Fitting a Minibinder to a Bacillus DUF1878 Protein

How do we cover hydrophobic side chains while satisfying the polar groups right beside them? That is the problem at this site on a DUF1878 domain-containing protein from Bacillus, where helices offer leucine, methionine and charged residues, and nearby loops offer hydrogen-bonding partners.

Here is the target, possibly one domain of the full protein: MIRYQINIIKELITNNEQPFYIVVVKYLFEEVQVMALLNILSIFKARLENKKIAEFNKNDVLFKKFNINMNSLYAAVEPSVIEFNYYVCKIFYQKIDIKILINSLKEQSIYYSVCSYLLNQIDQKELMSEYSV

And here is our starting minibinder, 79 residues long: MSSELTEKMKAKFEALPEETKQKFVEAYKKVKEEGNGDVEDKLKEIYKEATGEPINDPLALAVLIYMVRQAVLKAALSS

All structures and binding effects here are computed, so experiments might tell a different story.

At the start, the binder's fourth helix lies across the target, from Leu38 to Gln18, while binder Asp38 and Glu40 hydrogen-bond to the target backbone from Tyr111 to Ser113. In each round, a script mutates the best design so far, which we call the template.

Round 1. For E40Y/P58R, the predicted call is far worse. In the template, binder Glu40 bonds to the backbone of target Tyr111, and Pro58, in helix 4, nestles against target Leu38, Asn39, Ser42 and Tyr111. The variant cannot be placed reliably. A long, charged arginine probably fits proline's niche poorly, but either mutation could be responsible.

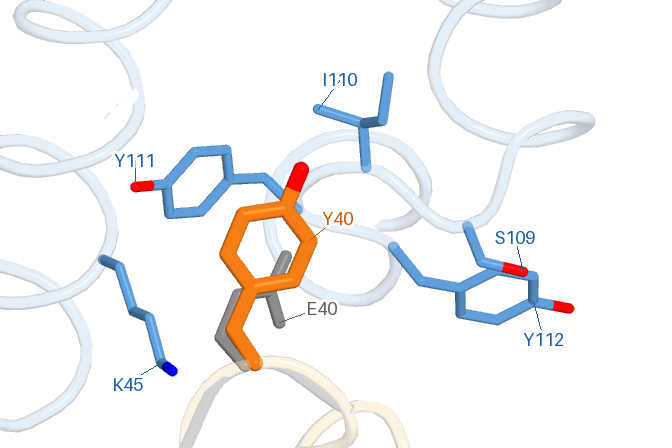
E40Y laid onto the earlier pose near target Lys45 and Tyr111, with the old side chain gray, the new one orange and target residues blue. These views use one predicted model apiece and draw its polar contacts as dashes; the text counts only contacts that most of the models share.

Round 2. Applied to this binder, E34A is predicted to benefit binding greatly, and it gives us a new template. Neither glutamate nor alanine at this helix 2 position steadily touches the target. Elsewhere, binder Thr6 gains a backbone hydrogen bond to target Glu31. Alanine may stabilize the helix, but the contacts hardly explain so large a gain.

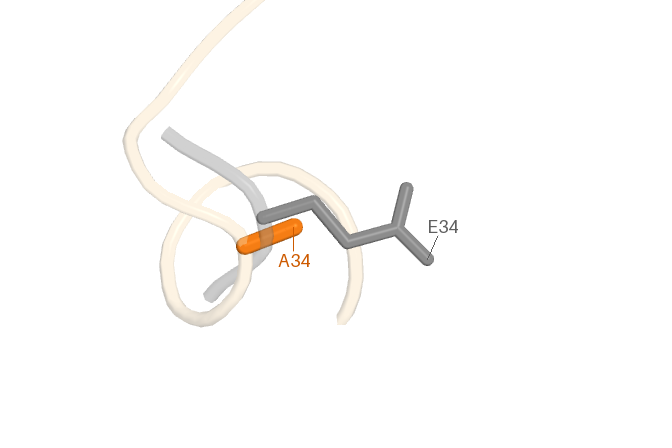
E34A, with no target residue close enough to draw.

Round 3. Here E40N/Q70S sharply lowers predicted binding. Both mutations shorten a hydrogen-bonding binder side chain: Glu40, in helix 3, reaches target Tyr111, and Gln70, in helix 4, reaches target Gln18. No convincing complex emerges. Lost reach is a plausible cause, though we cannot say at which position.

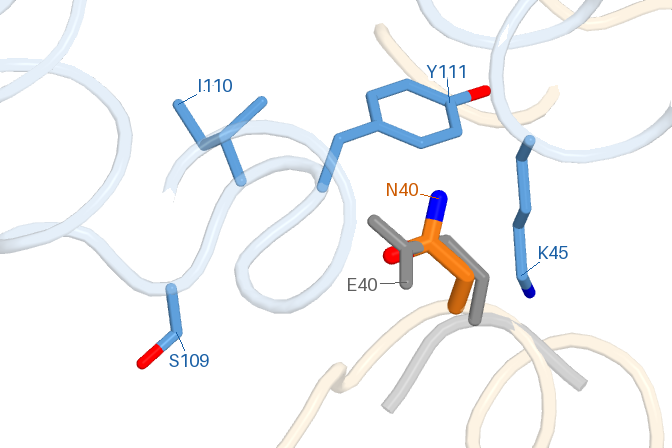
E40N near target Lys45, Ser109, Ile110 and Tyr111.

Round 4. N56S seems to diminish modelled affinity greatly. This binder loop residue bonds through its backbone to target Asn57, and serine keeps that bond. Farther away, binder Thr6 loses its backbone bond to target Glu31, and binder Ala62 leaves target Ile110. Perhaps asparagine shapes the loop and thereby seats the helices.

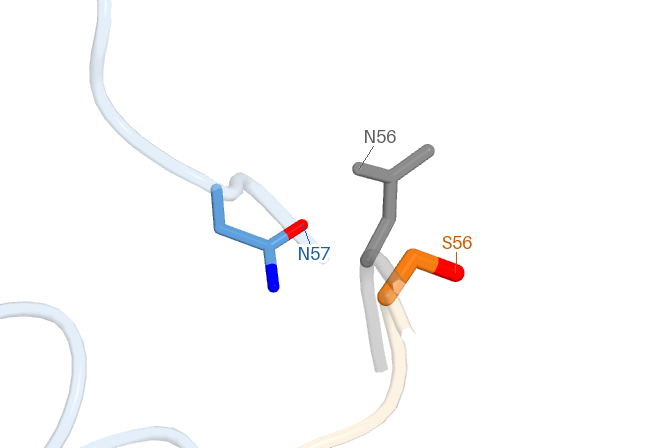
N56S beside target Asn57.

Round 5. The affinity prediction for L61V/A62D is a steep decline from the template. In helix 4, binder Leu61 only grazes target Tyr111, while Ala62 rests on target Ile110. The variant finds no dependable orientation. Burying aspartate's charge against isoleucine should be costly, although valine, a poorer helix former, may contribute.

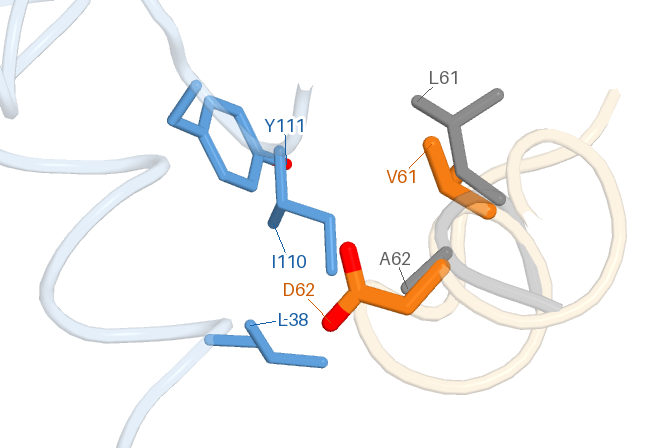
L61V/A62D laid onto the earlier pose, with target Leu38, Ile110 and Tyr111.

Round 6. We would expect the Y28S/A62I variant to bind far more weakly than the template. Binder Tyr28, in helix 2, both leans on and hydrogen-bonds to target Ser109, and serine is probably too short to do likewise. Replacing binder Ala62 with isoleucine may also crowd target Ile110. The variant's placement is uncertain, and the two effects remain entangled.

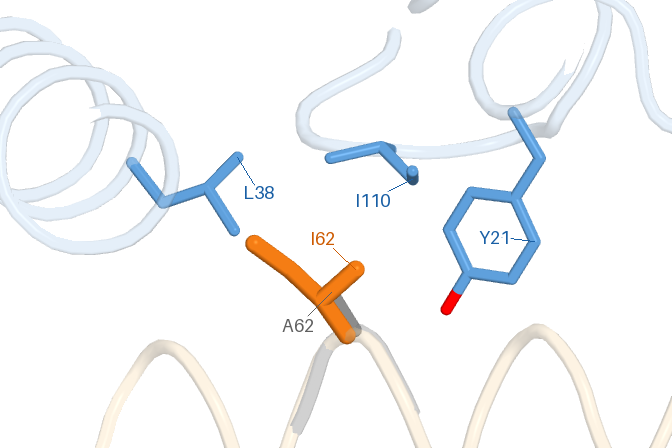
A62I laid onto the earlier pose, with target Tyr21, Leu38 and Ile110.

Round 7. For L59M, the computed call is about the same, so we keep leucine. In helix 4, binder Leu59 touches target Glu31, Met35 and Leu38; methionine touches Tyr4, Val34 and Met35. The two distant contacts lost in round 4 disappear again, so their loss need not mean a worse design. Methionine's new packing may compensate.

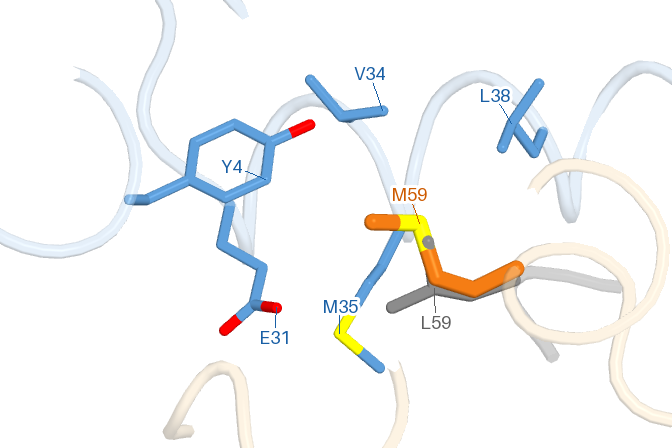
L59M among target Tyr4, Glu31, Val34, Met35 and Leu38.

Round 8. In this binder, V39F is predicted to be detrimental to binding. Valine in this binder loop only brushes target Ser109, and phenylalanine does no more. The contacts do not explain the decline, though the larger ring might disturb the loop between binder Asp38 and Glu40.

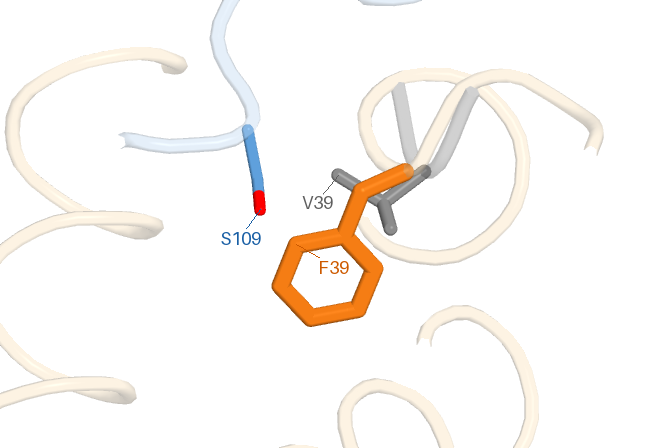
V39F near target Ser109.

Round 9. Here Q70H greatly lowers expected binding. Binder Gln70 hydrogen-bonds to target Gln18 in the template, whereas the histidine variant has no well-defined docking. A rigid ring may fit poorly where a flexible amide sits comfortably, so we cannot simply blame a missing bond.

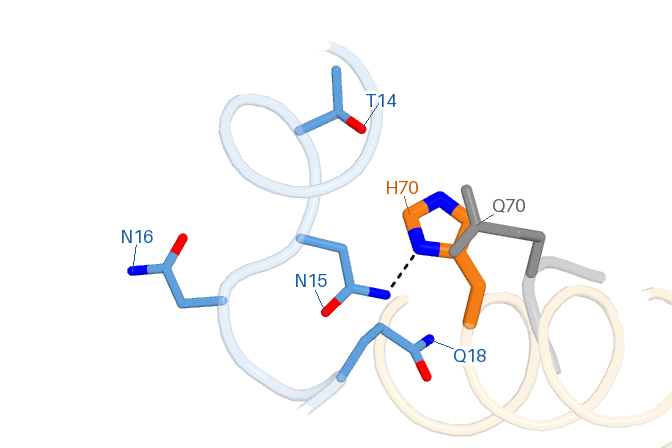
Q70H near target Thr14, Asn15, Asn16 and Gln18.

Round 10. A62N appears to diminish computed affinity severely. Binder Ala62 sits against target Ile110, but with asparagine the binder adopts a different pose. The new side chain touches target Leu38 and hydrogen-bonds to its backbone, as well as to Asn39 and Tyr111. Extra hydrogen bonds do not guarantee improvement: the original arrangement probably needs something small and nonpolar here.

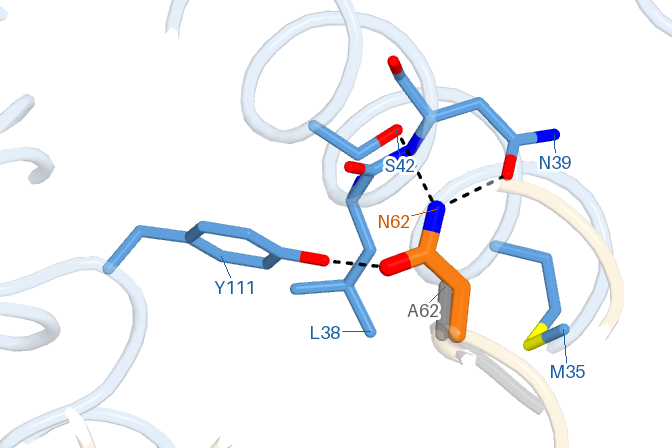
A62N, with the old binder laid onto the new pose, near target Leu38, Asn39 and Tyr111.

Round 11. Predicted affinity for M1L/D38E falls far below the template's. Binder Met1 scarcely meets target Glu31, but Asp38, in a loop, bonds to the backbone of target Tyr112 and Ser113 and to the Ser113 side chain. The variant yields no trustworthy complex. One extra methylene could misalign that network, though this pair does not isolate it.

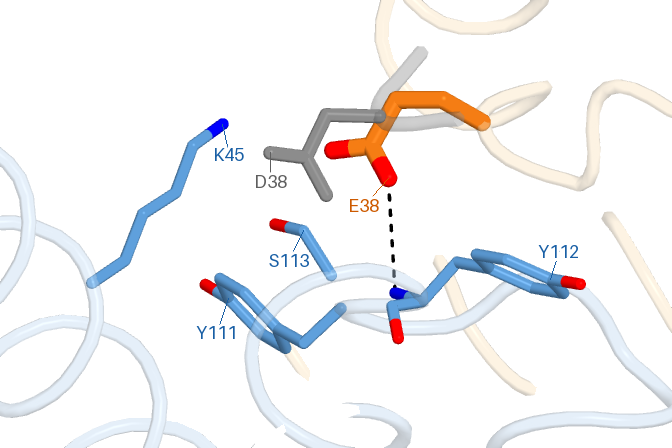
D38E near target Lys45, Tyr111, Tyr112 and Ser113.

Round 12. One would expect N36Q/L59I to bind much more weakly than the template. Binder Asn36, in a loop, lies against target Tyr112, and Leu59 against target Glu31, Met35 and Leu38. After these conservative swaps, the binding geometry is unresolved. Glutamine's length or isoleucine's branching near the backbone might spoil the fit.

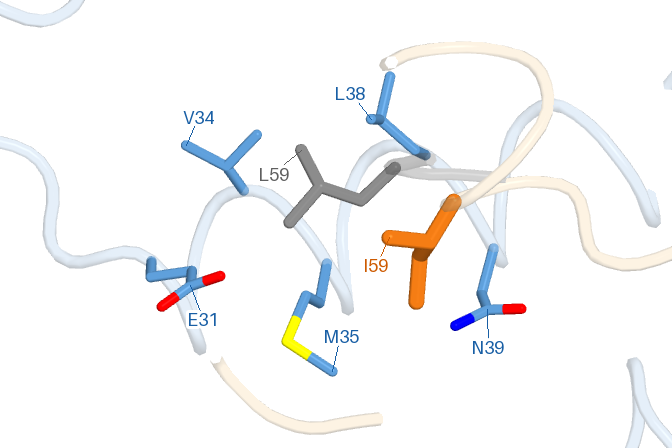
L59I among target Glu31, Val34, Met35, Leu38 and Asn39.

Round 13. For S3G/Y66M, the predicted call is better, and both mutations join E34A in the template. Glycine gives up the backbone bond from binder Ser3, near the chain's start, to target Glu31. In helix 4, methionine keeps tyrosine's packing against target Gln18 and Tyr21 and adds a backbone bond to Gln18. Meanwhile, binder Leu59 leaves target Leu38, and binder Gln70 loses its bond to Gln18, which therefore looks dispensable. Flexible methionine may settle in more easily, but neither mutation earns the credit alone.

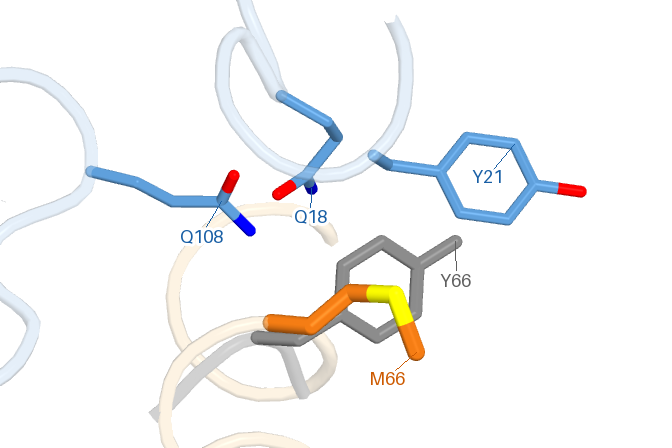
Y66M beside target Gln18, Tyr21 and Gln108.

Round 14. Applied to this template, G37Q/M66I is predicted to harm binding. Binder loop position 37 only skims target Tyr112, before and after. Isoleucine at position 66 keeps target Tyr21 but trades Gln18 for Ile110. Binder Leu59 and Ala62 gain contact with target Leu38, while binder Ile65 loses Ile110. The cost may lie in this repacking or in losing glycine's backbone freedom.

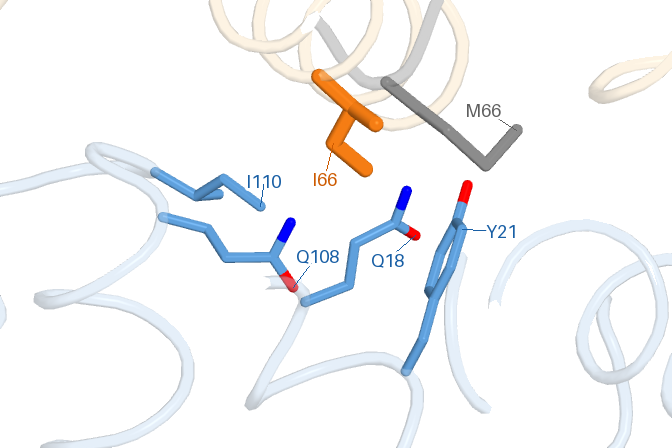
M66I near target Gln18, Tyr21, Gln108 and Ile110.

Round 15. Here L5N/A62D drastically lowers modelled binding. Binder Leu5, in helix 1, covers target Glu31 and Met35 and bonds through its backbone to Glu31, while Ala62 meets target Ile110. Both mutations put polar groups into packing positions, and no reliable arrangement results. This echoes round 5, though aspartate again has a companion mutation.

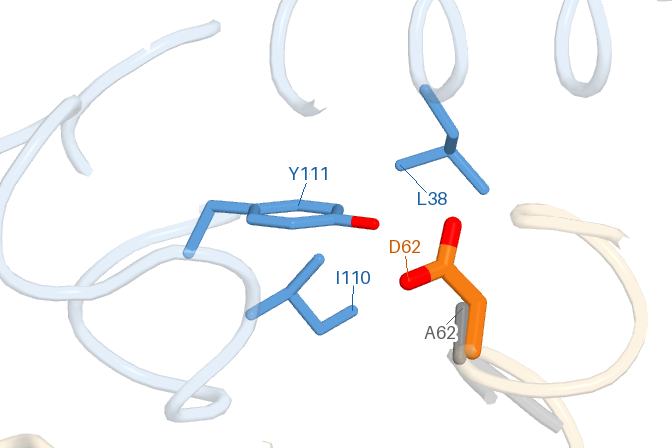
A62D laid onto the earlier pose, with target Leu38, Ile110 and Tyr111.

Round 16. We would expect D38M/L73N to hold the target far more weakly than the template does. Binder Leu73, in helix 4, is only marginally in contact with target Glu17, whereas Asp38 bonds to target Tyr112 and Ser113. Where the variant sits is unclear. Methionine cannot reproduce aspartate's hydrogen bonds, which makes it the likelier, though unproven, cause.

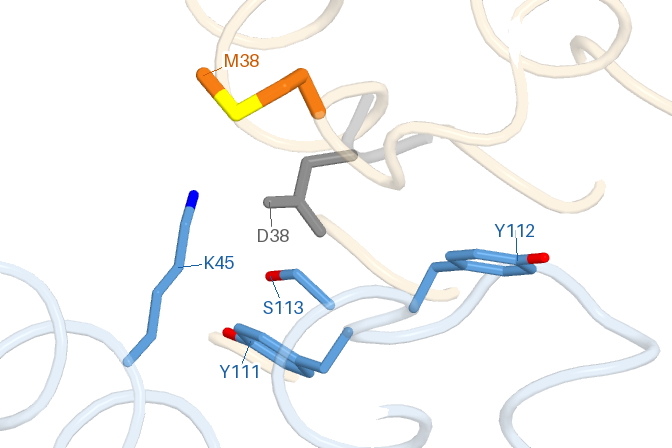
D38M near target Lys45, Tyr111, Tyr112 and Ser113.

The best design overall carries S3G/E34A/Y66M and is predicted to bind far better than the start: MSGELTEKMKAKFEALPEETKQKFVEAYKKVKEAGNGDVEDKLKEIYKEATGEPINDPLALAVLIMMVRQAVLKAALSS

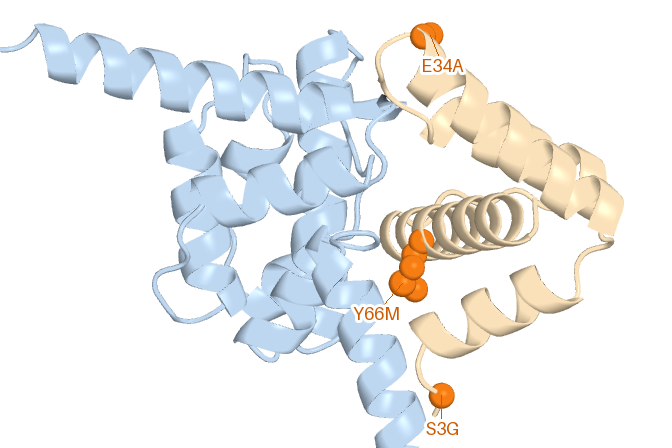
The final complex, with the target pale blue, the binder pale orange and side chains that differ from the start as orange spheres.

So what does this target want? The predictions favor a closely fitting fourth helix: compact Pro58 against target Leu38 and Tyr111, leucine or methionine at binder position 59 against target Met35, and small Ala62 with hydrophobic Ile65 against target Ile110. Farther along, binder Met66, introduced together with Gly3, covers target Gln18 and Tyr21, and binder Arg69, never varied, bonds to the target backbone.

Around that helix, they favor keeping binder Tyr28, Asp38 and Glu40 as hydrogen-bonding partners for the target stretch from Ser109 to Ser113, and binder Leu5 against target Met35, although this evidence comes from paired mutations. They also prefer binder Ala34, Val39, Asn56 and Gln70, for reasons that direct contacts do not settle. They argue against larger or polar residues at position 62, rings at 39 or 70, and changes to the length or chemistry of the acidic side chains that reach the target's backbone.